# Fitting a minibinder to a DUF4102 domain-containing protein

The surface covered by the binder lies at the N-terminal end of a DUF4102 domain-containing protein from Enterobacteriaceae. It comprises an opening loop, a short helix, the loop that follows and part of a strand, and it mixes hydrophobic side chains with polar and basic ones. The binder has 75 residues and four helices.

Target sequence: MALTDLAIRHARLLGKAYRLSDCHGLYIQVNPSGSKLWYLKFRFGNKKNRMALGPYPLISLVLAREKQADRRRLILEGINPAEKRREEKRGGEPLYTLSPWRANGSPAT

Starting binder: SSDPELGNIIVLIVSSLVDGKITKEEALRLLAKYGLSVESVAREFRDFIENEDDPDFAAELAEYLRRFLRIVNSQ

The two are predicted to dock like this:
């Protein structure tokens, strides 16, 4: 059964973390501290994967579902969403794009 | 103080019905699946309202309960 905003906002705190499931491997983890964190479970290449999507309420239910849909689209295209995020963190920008990296005192070539 | 998982399910069914995500018939079927009655849901929801420290959220929970009861008691 899909989540609602009311159910997320009502979620009681426990002495241990627990999960509230949405659809398509999207879930929110409710921590004892009161923090609520979005995660996505998915399979890629016969392996189970998990990736964090960000904190609630900054990442709303609607936005979390959009992020889930984007990752599912990558998976259908044969792209590992976790690997793509690691590549983006390493600064794999297109050659012709003016990046902050090149703006920090190294003029683009 | 109810089972936290059952409390979360109660809020999910009530809000899904009130938000129009499920029909009255679907809500009643889900209640039966979890061994719940309209009366037990109302009792647990009133407890949620009474224990809510944020008065604005408590009022929102109360409005959801009122709408839920109106729908499930309709003919």
């Amino acid at each position: 059964m899909a989540l609602t905003d009311l159910a997320i906002r009502h979620a009681r705190l426990l002495g241990k973390a627990y999960r509230l499931s949405d659809c398509h491997g999207l879930y929110i983890q409710v921590n004892p501290s009161g923090s609520k964190l979005w995660y996505l479970k998915f399979r890629f290449g016969n392996k189970k994967n998990r990736m964090a999507l960000g904190p609630y309420p900054l990442i709303s239910l609607v936005l979390a579902r959009e992020k889930q849909a984007d990752r599912r689209r990558l998976i259908l295209e044969g792209i590992n969403p976790a690997e793509k995020r690691r590549e983006e963190k390493r600064g794999g920008e297109p050659l012709y794009t003016l990046s902050p990296w090149r703006a920090n005192g190294s003029p683009a070539t | 103080s109810s089972d936290p998982e059952l409390g979360n399910i109660i809020v999910l069914i009530v809000s899904s019905l009130v938000d129009g995500k499920i029909t009255k018939e679907e809500a009643l079927r889900l209640l039966a699946k979890y061994g719940l009655s309209v009366e037990s849901v109302a009792r647990e929801f009133r407890d949620f309202i009474e224990n809510e420290d944020d008065p604005d959220f408590a009022a929102e929970l109360a409005e959801y309960l009122r709408r839920f009861l109106r729908i499930v008691n309709s003919q």

Every structure and binding outcome here comes from computation, not experiment. Each candidate alters the binder and is compared with the working design, the best one so far.

## Contacts around the target's helix

The first candidate makes the changes F48L and Y64F. In the starting binder, F48 rests against target H10 and Y64 against target L6. Predicted affinity decreases sharply, and no reliable binding arrangement emerges. Losing either the ring at 48 or the hydroxyl at 64 could be responsible.

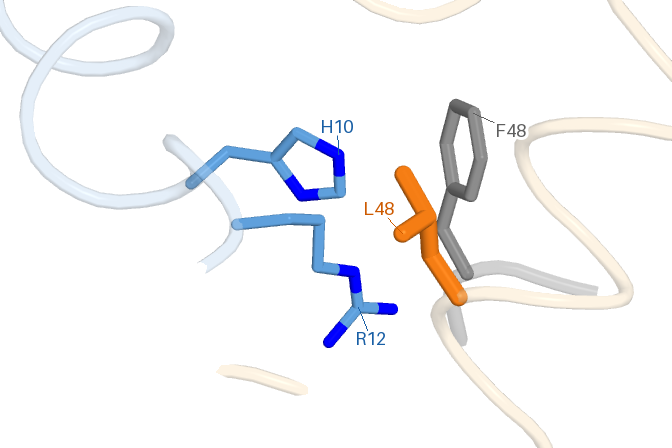
F48L overlaid on the earlier pose near target H10 and R12, with the old side chain gray, the new one orange and target residues blue. Dashes in these pictures mark polar contacts in a single prediction; a bond that most other predictions lack is treated as absent in the text.

The next candidate combines V11A, N51E and F57K. Binder V11 touches target L6, A7 and H10, binder F57 lies against target L6, R9 and H10, and N51 has no regular partner. The modelled interaction gets much weaker, leaving the binder's position uncertain. Alanine probably fills less of the space beside the helix, while lysine may be repelled by target R9.

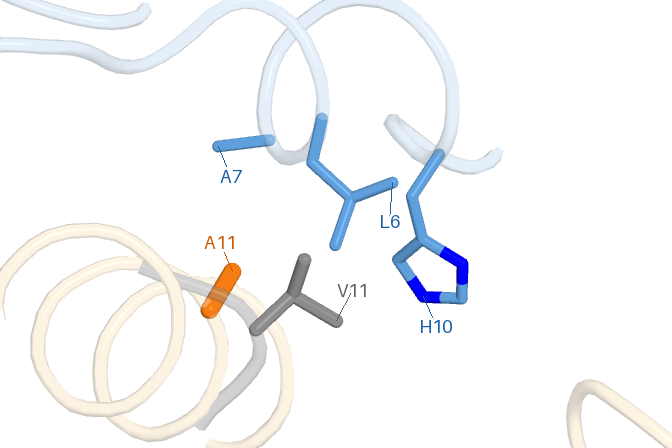
V11A overlaid on the earlier pose, beside target L6, A7 and H10.

N8E, D19Y and N51D follow. Binder N8 hydrogen-bonds to target Y18 and touches target L20, whereas D19 only grazes target T4 and N51 is free. The set is expected to reduce affinity greatly and yields no dependable complex. Glutamate is longer than asparagine and lacks its hydrogen-bond donor, so it may suit position 8 poorly.

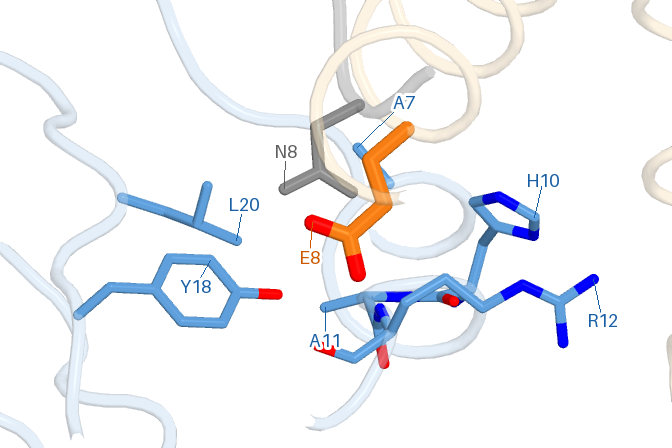
N8E overlaid on the earlier pose, near target H10, R12, Y18 and L20.

## The edges of the interface

G7I and D47S replace two binder residues with no lasting target contact. The pair is predicted to be very harmful, and the binder cannot be placed with confidence. With no direct interaction to lose, the contacts offer no explanation.

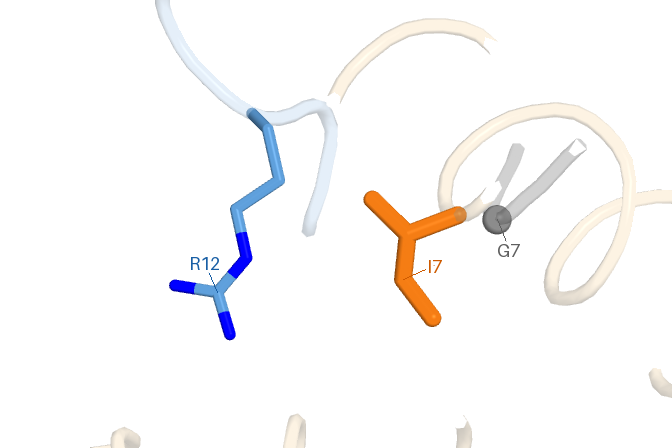
G7I beside target R12.

Another candidate carries D19E, N51E and D54S. Of the old residues, only D19 reaches the target, brushing T4. Predicted affinity increases, and all three changes enter the working design. Binder E19 now packs against target T4, E51 forms a salt bridge with target R12, and S54 makes no consistent contact. Glutamate's reach and charge plausibly help, although no single change can take the credit. N51E also appeared in an earlier, weaker candidate, so it does not guarantee a gain.

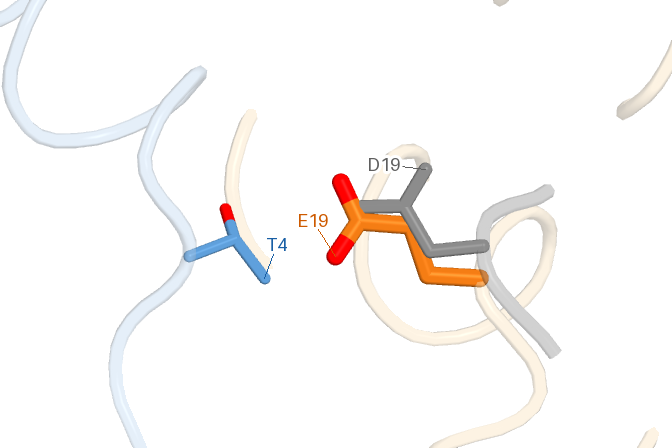
D19E beside target T4.

## The core, between binder helices 1 and 4

N8D, S15Y and F57D alter three contacting residues. Binder N8 now hydrogen-bonds to both Y18 and the R12 backbone of the target. Binder S15 hydrogen-bonds to target T4 and touches target L6, while F57 still covers target L6, R9 and H10. The modelled interaction becomes far weaker, with no convincing pose. Aspartate lacks the donor group of N8, and tyrosine may be too large for the serine's space, obscuring any effect at 57.

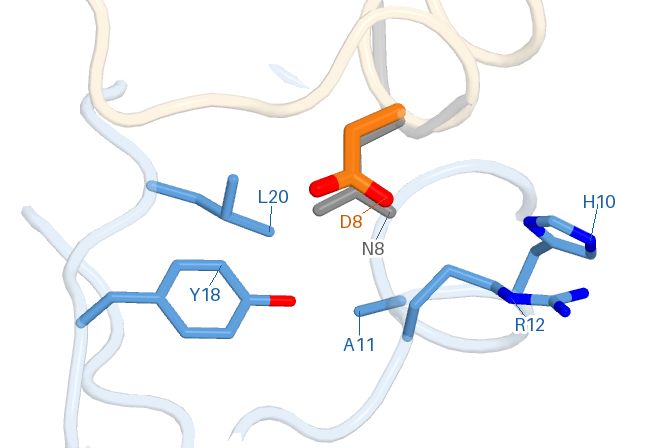
N8D overlaid on the earlier pose, near target R12, Y18 and L20.

F57Q and Y64L remove two binder rings that both lean on target L6. A large drop in predicted affinity follows, and the placement becomes unreliable. The target leucine may lose too much cover, with no new charge pairing to compensate.

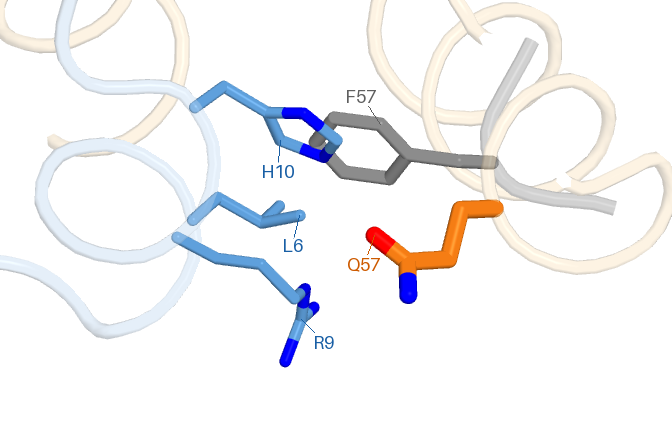
F57Q near target L6, R9 and H10.

V11W enlarges the valine facing target L6, A7 and H10. It comes with E60V, at a glutamate that touches target L6 and forms a salt bridge with target R9. Together they are expected to reduce affinity severely, and no clear complex forms in the model. Tryptophan probably crowds the helix, and valine cannot keep the salt bridge.

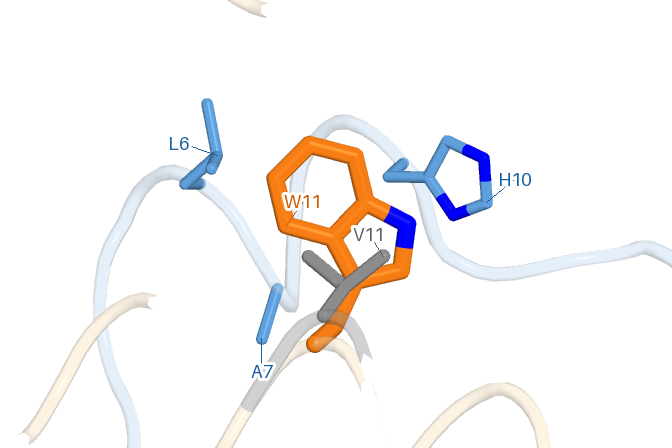
V11W overlaid on the earlier pose, facing target L6, A7 and H10.

Next come L12Q and Y64M. Binder L12 nestles among target M1, L3, T4 and A7, and Y64 meets target L6. The changes are predicted to be very harmful, leaving the docking unresolved. A polar amide is probably a poor match for the largely hydrophobic surroundings of position 12, though the lost tyrosine may also matter.

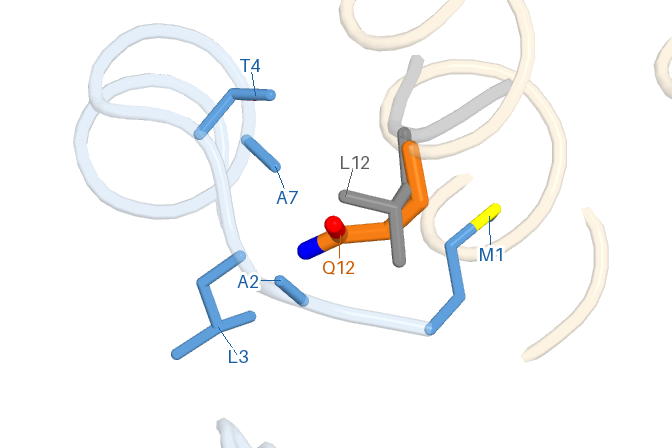
L12Q overlaid on the earlier pose, among target M1, A2, L3, T4 and A7.

## Facing the target's arginines

E19R reverses the binder charge next to target T4, while F57L shrinks the side chain lying over target L6, R9 and H10. Predicted affinity decreases steeply, and no trustworthy pose remains. Added positive charge may be unwelcome near this basic surface, and leucine offers neither a broad ring nor a charge to pair with arginine.

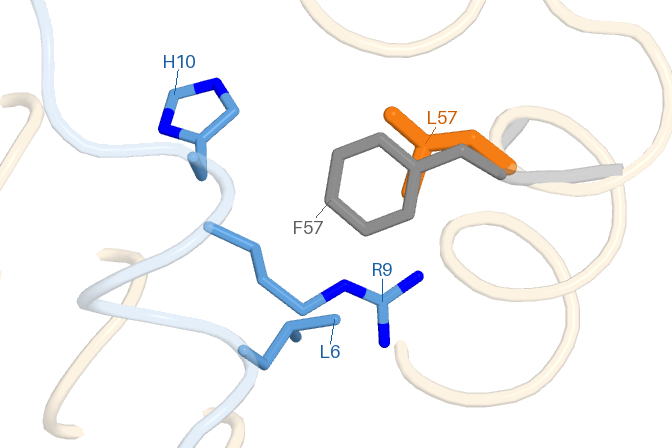
F57L overlaid on the earlier pose, near target L6, R9 and H10.

The following candidate joins G7I, T23S and F57E. Binder G7 and T23 have no regular partners, and F57 retains its contacts with target L6, R9 and H10. The modelled interaction gets much stronger, and this becomes the working design.

Binder E57 forms a salt bridge with target R9, and both hydrogen-bonds to and packs against target H10. Binder I7 and F48 now lie against target R12, V11 loses touch with target H10, and S23 stays clear of the target. Glutamate appears to exchange the ring's packing for well-matched polar interactions, while isoleucine can cover arginine's hydrocarbon stem. Neither is tested alone, and the earlier loss with G7I suggests that its effect depends on the accompanying changes.

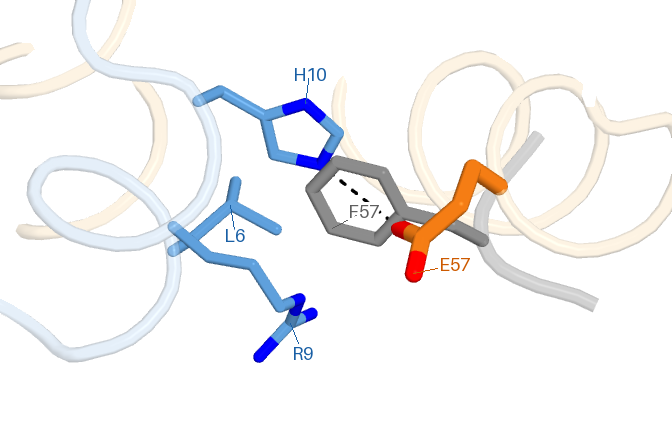
F57E near target L6, R9 and H10.

## From the target's N terminus to its helix

D3P, L30R and L36F are tried together. Only L30 touches the target, at M1. The combination is expected to reduce affinity greatly. Yet R30 still meets target M1, binder I13 gains a contact with it, and P3 and F36 remain off the interface. These contacts do not account for the loss, which might instead reflect strain within the binder.

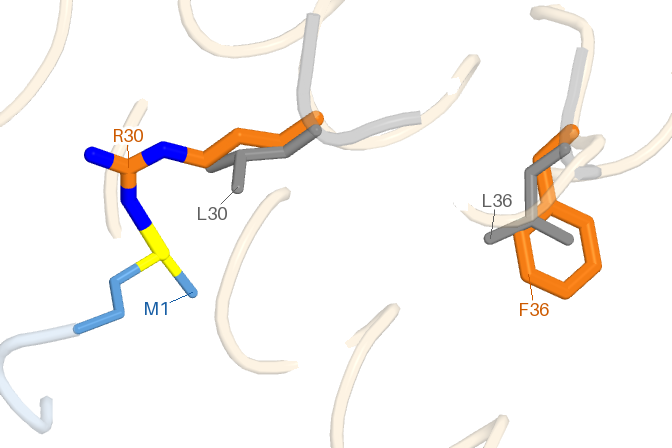
L30R and L36F, shown with target M1.

S16I changes a serine that skims target M1, A2 and T4, and E60R changes the glutamate that touches target L6 and pairs with target R9. The modelled interaction gets far weaker, without a well-defined pose. Replacing a salt bridge with two facing arginines is a likely cause, though isoleucine could also crowd the target's loop.

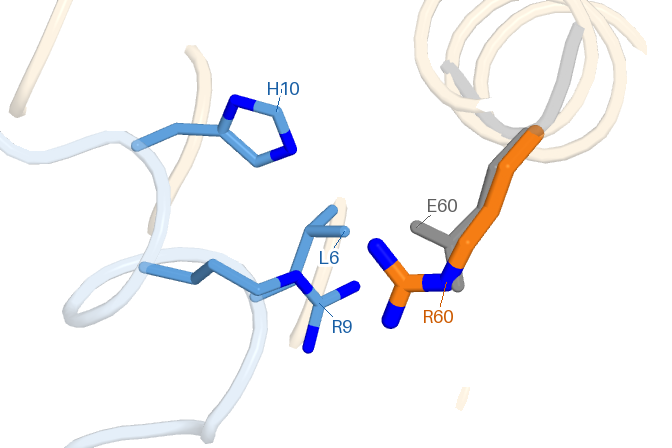
E60R overlaid on the earlier pose, near target L6, R9 and H10.

## Around the target's H10 and R12

I7T, F48Y and E57R make up the next candidate. Binder I7 touches target R12, F48 touches target H10 and R12, and E57 engages target R9 and H10. Predicted affinity decreases dramatically, and the binder finds no reliable position. Arginine at 57 probably turns attraction to target R9 into repulsion, while the other changes add polar groups to packing contacts.

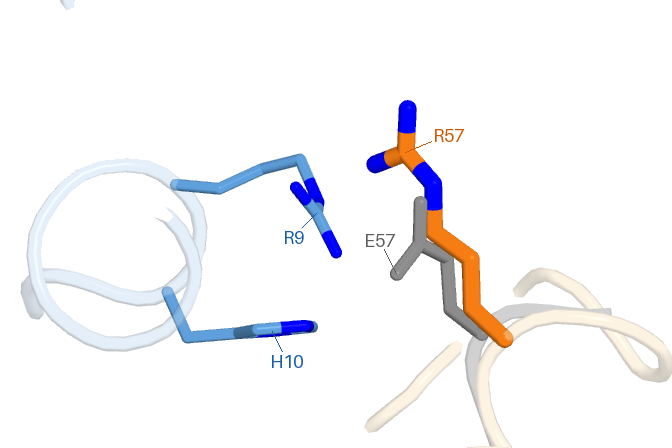
E57R overlaid on the earlier pose, facing target R9 and H10.

L6A changes the binder's own L6, which has no sustained target contact, and F48L trims the ring lying against target H10 and R12. The pair is predicted to be helpful and joins the working design. Binder A6 remains off the interface and L48 only brushes target R12, while E57 loses its packing against target H10 but keeps the hydrogen bond. The contacts do not explain the gain. The ring at 48 appears dispensable here, which casts some suspicion on Y64F in the first candidate, although the background has changed.

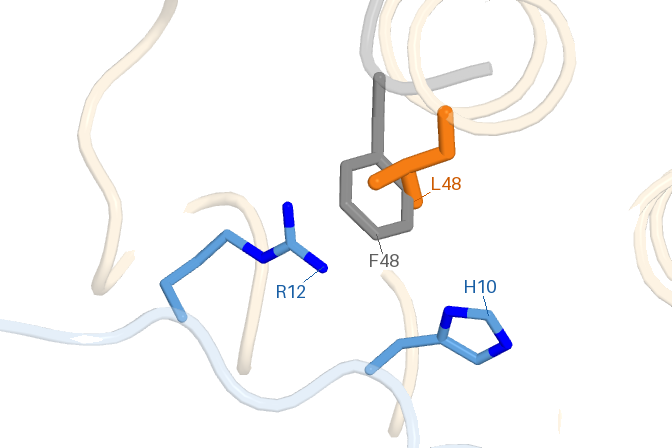
F48L near target H10 and R12.

P4D and L61Q affect a binder proline resting on target R12 and L14 and a leucine resting on target L6 and H10. They are expected to reduce affinity considerably, and the model gives no secure placement. Both put polar groups against target leucines, probably weakening hydrophobic packing.

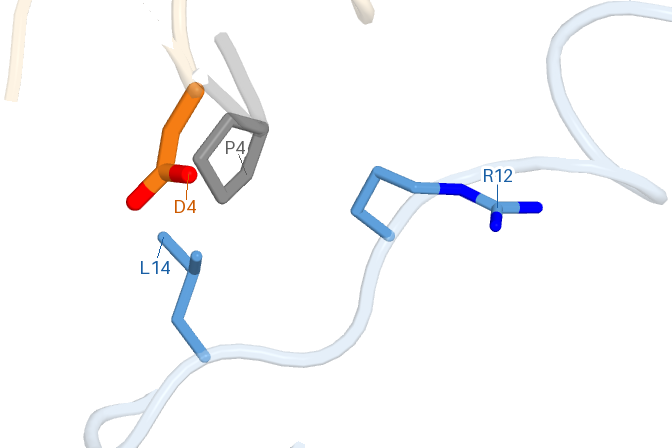
P4D overlaid on the earlier pose, beside target R12 and L14.

## The binder's periphery

S2L, I9A and K21Q replace binder residues that make no persistent contact with the target. The set is predicted to be harmless but brings no clear gain, so the working design is kept. Binder Q21 just grazes target A2, L3 and T4, while the other two stay off the interface. These positions seem to contribute little to recognition.

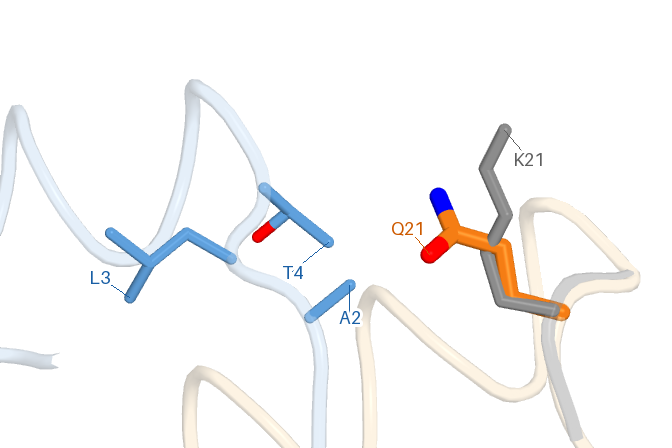
K21Q near target A2, L3 and T4.

## What the target wants from a binder

The best design carries L6A, G7I, D19E, T23S, F48L, N51E, D54S and F57E. Its interface is modelled with confidence, and its predicted binding is far stronger than that of the starting binder.

Final binder: SSDPEAINIIVLIVSSLVEGKISKEEALRLLAKYGLSVESVAREFRDLIEEEDSPDEAAELAEYLRRFLRIVNSQ

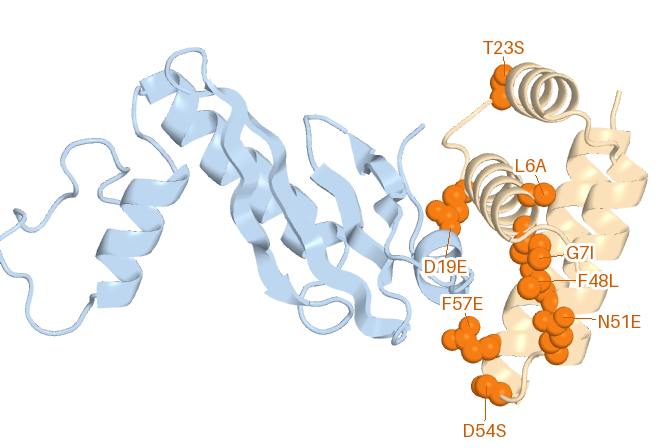
The whole final complex, with the target pale blue, the binder pale orange and side chains that differ from the start as orange spheres.

The predictions favor a close-fitting hydrophobic core. Binder V11, L12, L61 and Y64 cover the patch formed by target L3, L6 and A7, while binder I22 and L30 meet target M1. Binder P4 and I7 rest on target R12, with P4 also reaching target L14. Small polar side chains suit positions 8 and 15: asparagine hydrogen-bonds to the target's Y18 and R12 backbone, and serine to target T4, which binder E19 also touches.

Around this core, the predictions favor glutamates at 57 and 60 for target R9 and at 51 for target R12, with E57 also hydrogen-bonding to target H10. They argue against positive charge at 57 or 60, bulky rings at 11 or 15, polar replacements at 4, 12 or 61, and giving up N8 or Y64. Because every candidate combines changes, these preferences for individual positions remain inferences.